Scientist: What kind of surface does the nanobody cover on this glyoxalase from Thiotrichales? Here are the sequences, each numbered sequentially along its chain.

Target: MLETLKKPGRFCWNGLVTHDVDGAKQFYSELFGWQMEDTVCGEMSLTILSVDGDEIGDIMKMPEDVGETPSMWGGYVTVEDVDLSAARAVKMGGAICVPAQDIPDCGRFCVIKDPQGAMLSLFSHSK

Starting binder: EVQLVESGGGLVQAGGSLRLSCVASGITLSGISPAWYRQPPGNERDWVATIYFAMRFYADSVKGRFTVSRDNAKNTLYLQMNSLEPEDTATYYCWDAFYDIWGQGTLVTVSS

Predicted complex (target, then binder):
């Protein structure tokens, strides 16, 4: 990940959750020339997306048990402290969709909802 | 009309297991953030577990003992609670973040 993307307030990552991972891999590799690398983080399989060696995001499989939820992209914004940013978001009229979680060897993550109902992931990098 | 209805609570001995259900009507449970919360007697409502797309997240106090899952055919969210402890005594609520609606709760009492 580029050092400039680790600065607080910047989008640092983009995650796709899709019902058809192989189809998405084919589509985006052809459309944009992204490199794809399958890996495992904890118990979750994901595909890391990169451009010229720079990791830009991932693709994850939508579970079969979520029905007709659309496949969608989600953004991640770097923050210095996920817990403080999440608390501040609530004070400003937002809500917490996924409370702050440690991701081993990666950092810390949460999902907020703004007062208009849009969801955004926040991420702080591990040192 | 839109409702979430929890069931499956009751009295159970420490070390036992229960499975809670949350049935949605009037909406389809979203894949985005259906969640379980609990409110111990005399305390604030605490987060327990959330499904977020392909991921499942748990509060530290329940990791390894509780499993959240869903059944689309039944439009139902589940919480499998194993190795129950008296500290798990609470009213358990389901919540869907996308629709921002809560159920009425189901009481779980764990005795020693």
């Amino acid at each position: 990940m580029l050092e400039t993307l680790k600065k607080p307030g910047r989008f640092c990552w983009n995650g796709l959750v899709t019902h058809d991972v192989d189809g998405a891999k084919q589509f985006y590799s052809e459309l944009f020339g992204w490199q794809m690398e399958d890996t495992v983080c904890g118990e979750m399989s994901l595909t890391i997306l990169s451009v010229d060696g720079d990791e830009i995001g991932d693709i994850m499989k939508m579970p079969e048990d979520v029905g007709e939820t659309p496949s969608m992209w989600g953004g991640y914004v770097t923050v210095e402290d996920v817990d403080l940013s999440a608390a501040r978001a609530v004070k400003m009229g937002g809500a917490i969709c996924v409370p702050a979680q440690d991701i081993p060897d990666c950092g810390r993550f949460c999902v907020i909802k703004d007062p208009q109902g849009a969801m955004l992931s926040l991420f702080s990098h591990s040192k | 009309e839109v409702q979430l209805v929890e069931s499956g609570g009751g009295l159970v001995q420490a070390g036992g297991s229960l499975r809670l259900s949350c049935v949605a009507s009037g909406i389809t449970l979203s894949g985005i953030s259906p969640a379980w919360y609990r409110q111990p007697p005399g305390n604030e409502r605490d987060w327990v577990a959330t499904i977020y797309f392909a991921m499942r997240f748990y509060a530290d106090s329940v990791k390894g003992r509780f499993t959240v899952s869903r059944d689309n055919a039944k439009n139902t969210l589940y919480l499998q609670m194993n190795s129950l402890e008296p500290e798990d005594t609470a009213t358990y609520y389901c919540w869907d973040a996308f629709y921002d609606i809560w159920g009425q709760g189901t009481l779980v009492t764990v005795s020693s």

Colleague: It covers a largely nonpolar stretch of strands, including target V17, C97, V98, F109 and M119, and a neighboring loop from M62 to P70 that carries several acidic residues. The structures and binding effects we discuss are all inferred by computation, not observed. Each design is compared with the template, the best binder so far.

Scientist: What happens with P34I and M55F? Binder P34 in CDR1 has no consistent contact, while M55 in CDR2 rests against target M44.

Colleague: The modelled interaction gets stronger, and this design becomes the template. F55 keeps target M44 and adds M60, while I34 makes no lasting contact. An aromatic ring suits flexible methionines, though the loss of the proline could also matter.

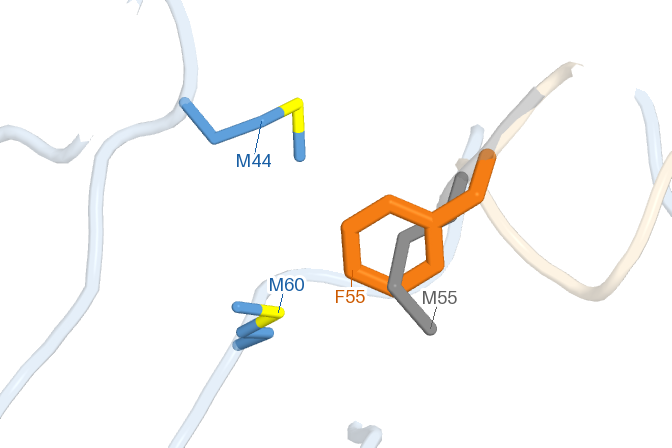
M55F beside target M44 and M60, with the old side chain gray, the new one orange and target residues blue. These views use one predicted model apiece and draw its polar contacts as dashes; the text follows the consensus of the predictions, so the two can differ.

Scientist: And S33N with F53N? Binder S33 grazes target C97 and M119, and F53 packs against V17 and M62.

Colleague: That pair weakens the modelled interaction, so the template stays. N33 hydrogen-bonds to the backbone of target C97, but N53 only brushes M62, P63 and T69. Losing nonpolar cover over V17 probably outweighs the new bond.

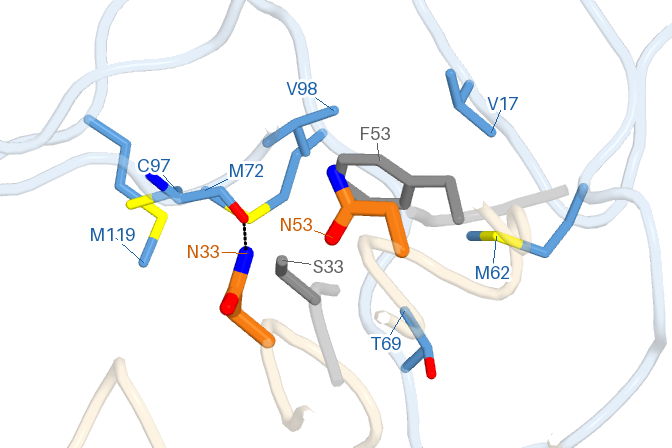
F53N and S33N with target V17, M62, C97 and M119.

Scientist: Suppose we make F53L and F98L. F53 lies on target V17 and M62, and binder F98, in CDR3, on target M119.

Colleague: The modelled interaction strengthens, and both substitutions enter the template. L53 contacts target V17 and M72. L98 hardly reaches M119, which binder S33 now packs against. Leucine may fit the patch around V17 more comfortably than a ring, but neither substitution is tested alone.

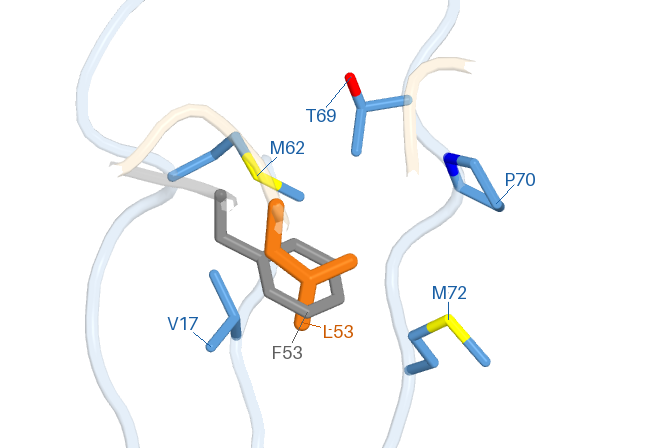
F53L among target V17, M62 and M72.

Scientist: What about S33F and R56H? S33 sits on target M119, and binder R56 forms a salt bridge with target E64.

Colleague: The modelled interaction becomes much weaker. F33 meets target C97 and V98 instead, and H56 has no stable partner. Histidine is shorter than arginine and mostly uncharged, so it likely serves the acidic loop poorly. The bulk of F33 may also disturb the fit.

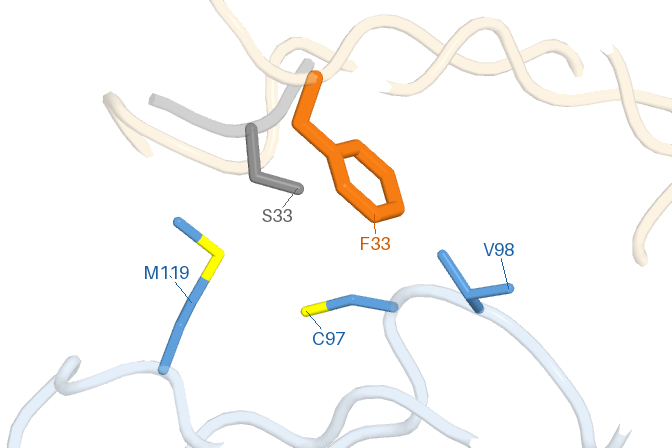
S33F with target C97, V98 and M119.

Scientist: Take I32V with F57L. Binder I32 touches target P70, M72 and M119, and F57 spans V98, Q101 and F109.

Colleague: Here too the modelled interaction weakens sharply. V32 loses target P70, and L57 retains only V98. Both side chains shrink, which probably leaves two separate patches underfilled.

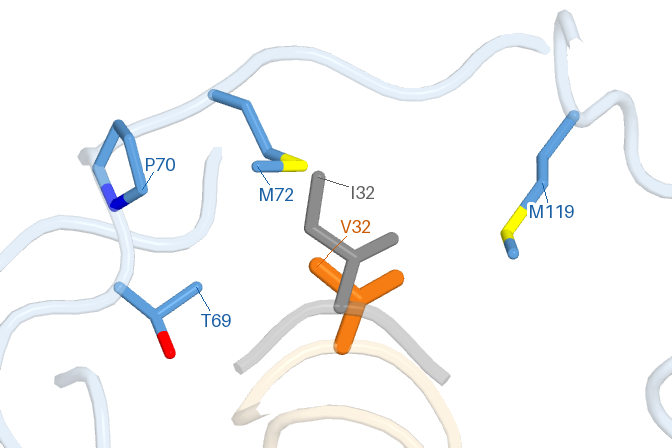
I32V near target P70, M72 and M119.

Scientist: And if F57L comes with A54S? Binder A54 lies against target M62 and P63, and F57 has those same three partners.

Colleague: The result is a far weaker modelled interaction. The binder shifts, S54 merely skims target M44 and P63, and L57 holds only Q101. Both designs with L57 lose target F109, suggesting that the ring's reach matters, although each has a second substitution.

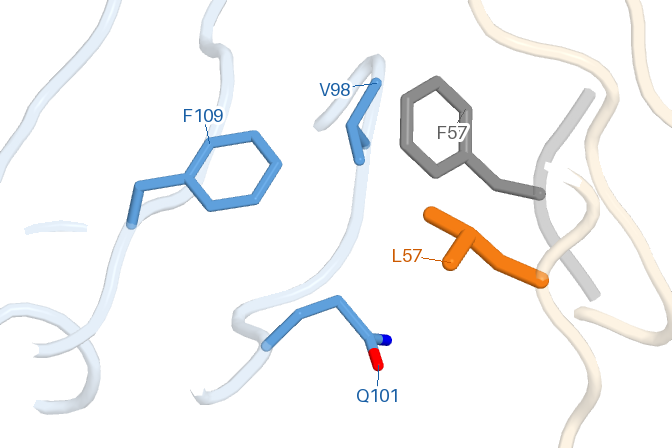
F57L facing target V98, Q101 and F109.

Scientist: How do S33W and A97Y fare? S33 contacts target M119, and binder A97, in CDR3, hydrogen-bonds through its backbone to target K113.

Colleague: The modelled interaction is much weaker, and the prediction finds no reliable placement for the binder. Two large rings may overcrowd spaces that held small residues, but there are no trustworthy contacts to confirm that.

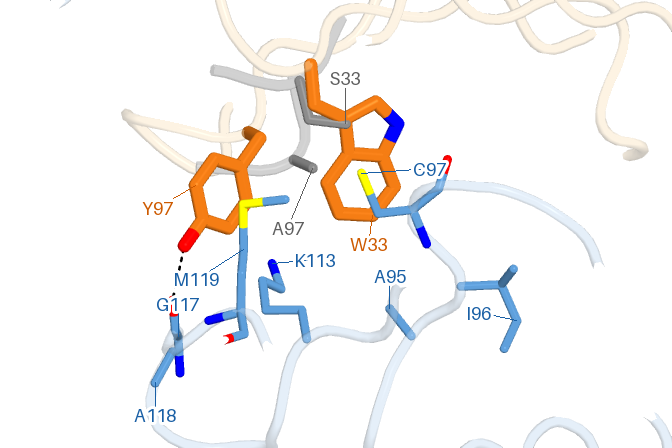
S33W and A97Y with target C97, K113 and M119.

Scientist: Then Y52M and F57W? Binder Y52 packs against target V98 and V111, while F57 covers V98, Q101 and F109.

Colleague: They weaken the modelled interaction greatly, again leaving the binder's position uncertain. Removing one ring and enlarging another might spoil their shared fit around target V98, though that is conjecture.

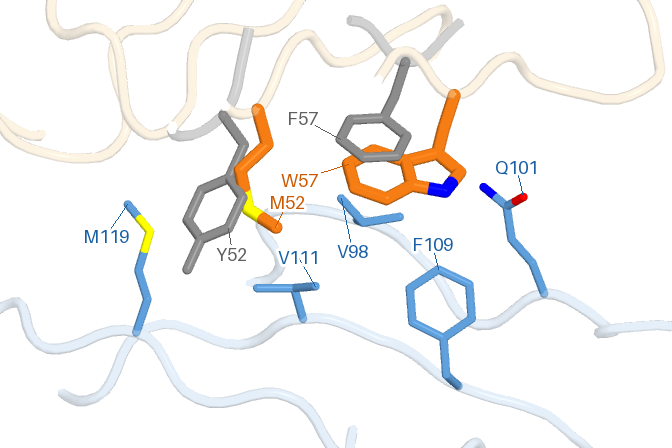
F57W and Y52M around target V98, F109 and V111.

Scientist: What do S30L and A54G do? Binder S30 in CDR1 has no regular partner, and A54 touches target M62 and P63.

Colleague: They make the modelled interaction stronger and join the template. The backbone of L30 forms hydrogen bonds with target T69, while G54 lightly touches P63, D65 and V66. Binder D100 also gains a salt bridge to target K113. Since L30 bonds through its backbone, the benefit may come from how the loops settle, perhaps helped by glycine's flexibility.

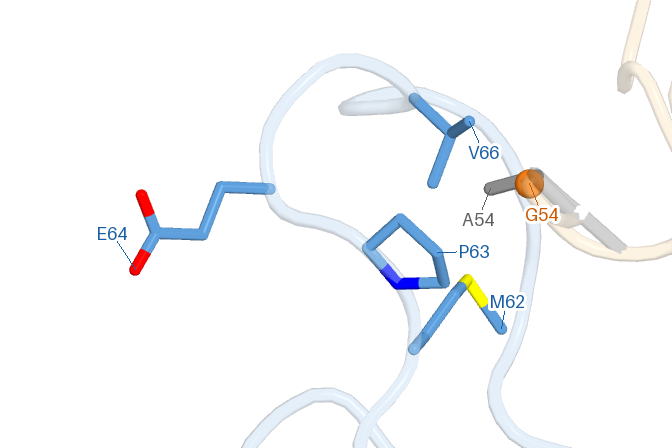
A54G beside target M62, P63, E64 and V66.

Scientist: Consider T50V and F55L. Binder T50 in CDR2 just reaches target C97 and V98, and F55 now rests on V17, M60 and P63.

Colleague: We get a weaker modelled interaction. V50 packs against target V98, but L55 lets go of V17. The added contact apparently cannot make up for the smaller side chain at 55.

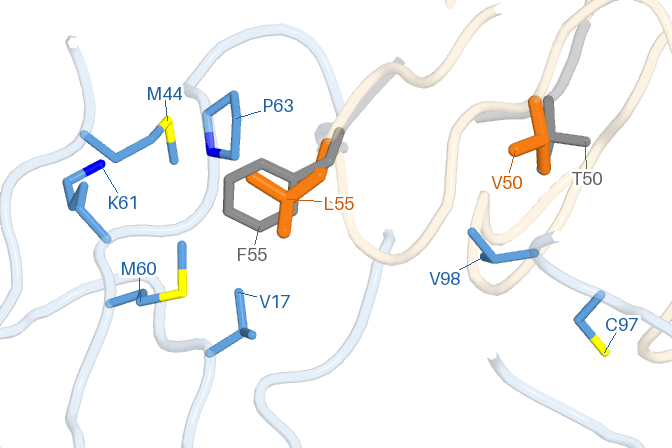
F55L and T50V with target V17, M60, P63 and V98.

Scientist: What of L53F with F57I? L53 contacts target V17, and F57 still spans V98, Q101 and F109.

Colleague: The modelled interaction weakens. F53 touches target V17, T69 and M72, but I57 misses F109, and binder I32 and S33 both lose contacts. Extra packing at one position may come at its neighbors' expense.

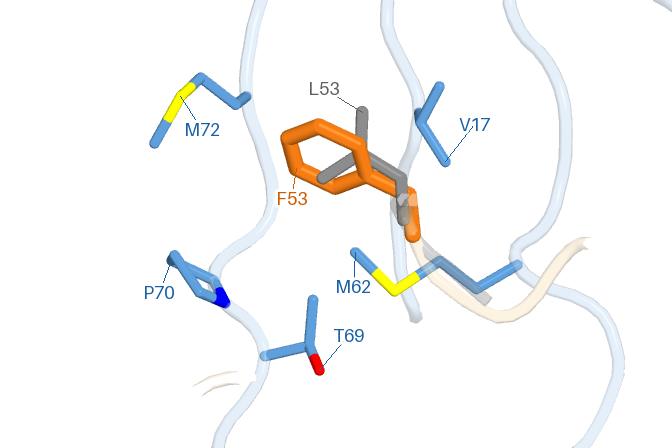
L53F near target V17, T69 and M72.

Scientist: How about I32A and D100R? I32 lies against target P70, M72 and M119, and D100 pairs with target K113.

Colleague: The modelled interaction ends up far weaker. A32 makes no sustained contact, and binder L30 loses its bonds to target T69. R100 hydrogen-bonds to the backbone of target G93 but puts a positive charge near K113. Lost packing and charge repulsion probably both contribute.

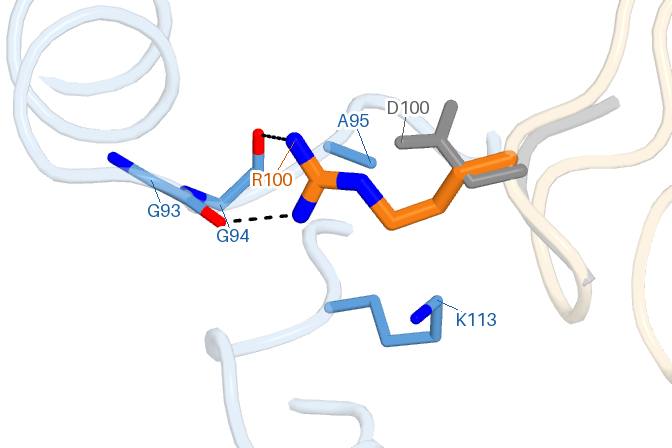
D100R with target G93 and K113, the old binder overlaid on the new pose.

Scientist: Now T50K with F55L? T50 skims target C97 and V98, while F55 covers V17, M60 and P63.

Colleague: This weakens the modelled interaction by a wide margin. K50 bonds to the backbone of target I96 and touches P99, while L55 keeps only P63. F55L does less badly alongside V50, so a long, charged lysine seems the poorer fit against this mostly nonpolar stretch.

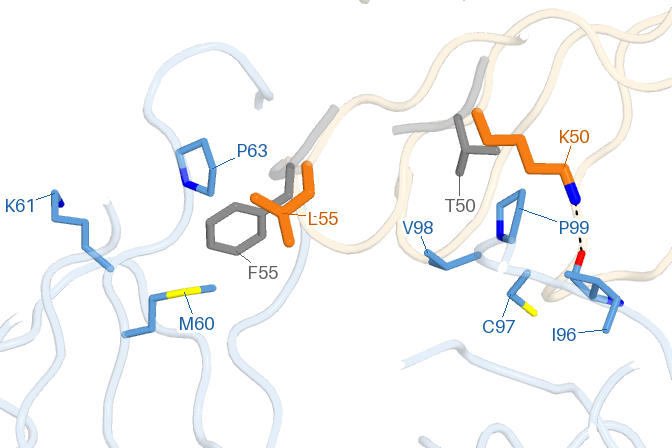
F55L and T50K with target M60, P63, I96 and P99.

Scientist: And L29I with A97L? Binder L29 brushes target E68, and A97 has its backbone bond to target K113.

Colleague: The modelled interaction comes out weaker. I29 has no consistent contact, while L97 keeps the backbone bond and adds packing on target C97. However, the D100 salt bridge disappears, as do bonds from binder L30 and R70 to target T69. The extra bulk may nudge the binder out of place.

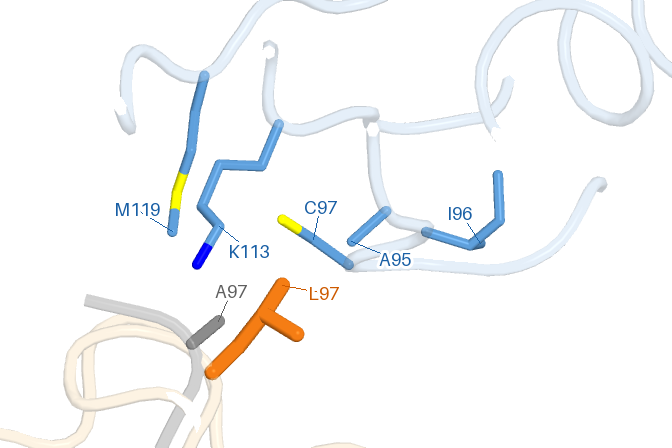
A97L beside target I96, C97 and K113.

Scientist: What comes of I32L and L53V? I32 touches target P70, M72 and M119, and L53 touches V17.

Colleague: A weaker modelled interaction. Both new side chains pack only against target M72, and binder L30 loses one bond to target T69. Both remain nonpolar, so shape and reach probably matter as well as hydrophobicity.

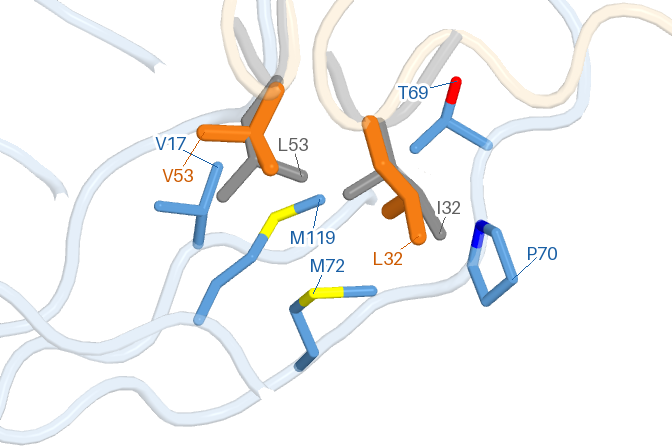
L53V and I32L with target V17, P70, M72 and M119.

Scientist: And I32T with L53K, starting from those same contacts?

Colleague: The modelled interaction again gets weaker. T32 retains only target M72, while K53 lies against V17 and M72. Lysine's carbon chain can pack there, but its charge probably suits the patch poorly, and threonine covers less than isoleucine.

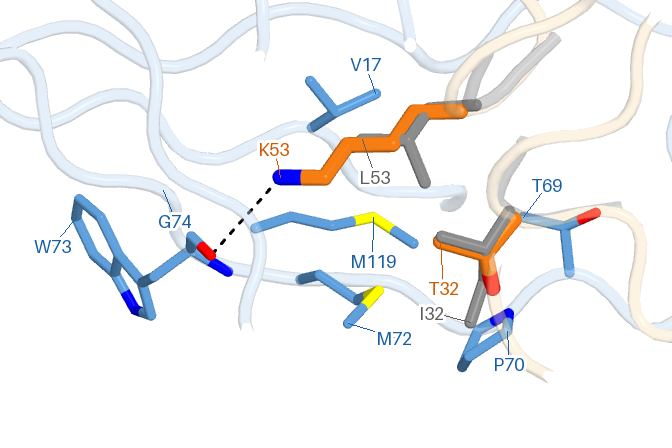
L53K and I32T with target V17, P70, M72 and M119.

Scientist: What about F57Y and A97R? F57 packs on target V98, Q101 and F109, and A97 bonds to target K113.

Colleague: Together they leave the modelled interaction much weaker. Y57 keeps all three partners, and R97 adds bonds to the backbone of target I96 and C97. Yet binder S33 loses target C97, and L30 loses a bond to T69. Arginine's bulk and its charge near K113 are plausible causes, though tyrosine's hydroxyl could contribute.

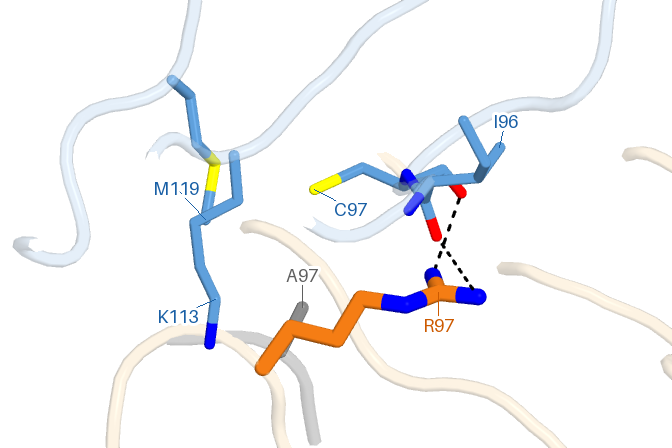
A97R with target I96, C97 and K113.

Scientist: And L30H with F57T? L30 bonds through its backbone to target T69, and F57 covers V98, Q101 and F109.

Colleague: The modelled interaction weakens greatly. H30 keeps just one bond to target T69, and T57 reaches V98 and Q101 but not F109. Like leucine and isoleucine, threonine seems too small to replace the ring.

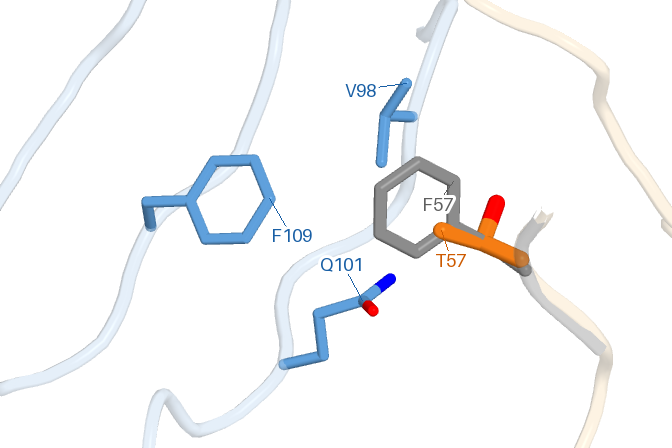
F57T with target V98, Q101 and F109.

Scientist: Which design is best overall?

Colleague: The template carrying S30L, P34I, F53L, A54G, M55F and F98L. Its predicted interface is confident, and its modelled interaction is far stronger than the starting binder's.

Its sequence is: EVQLVESGGGLVQAGGSLRLSCVASGITLLGISIAWYRQPPGNERDWVATIYLGFRFYADSVKGRFTVSRDNAKNTLYLQMNSLEPEDTATYYCWDALYDIWGQGTLVTVSS

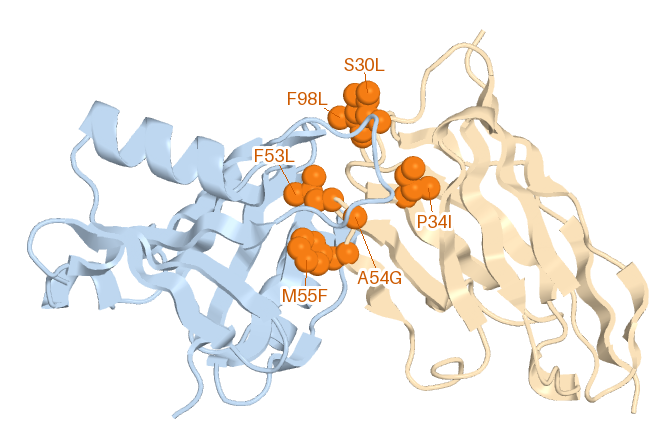
The whole final complex, target pale blue and binder pale orange, with side chains that differ from the start as orange spheres.

Scientist: So what does this target want from a binder?

Colleague: The predictions favor closely fitted nonpolar side chains, though paired substitutions make individual credit uncertain. Binder I32 covers target P70, M72 and M119, L53 meets V17, and F55 spans V17, M60 and P63. The rings of binder Y52 and F57 flank target V98, with F57 reaching F109.

They also favor keeping the polar links: binder R56 to the acidic loop, D100 to target K113, and the backbones of L30 and A97 to target T69 and K113, respectively. Small residues are preferred at binder 33, 54 and 97. They disfavor shrinking 32, 55 or 57, placing polar side chains at 53 or lysine at 50, and bringing positive charge near target K113.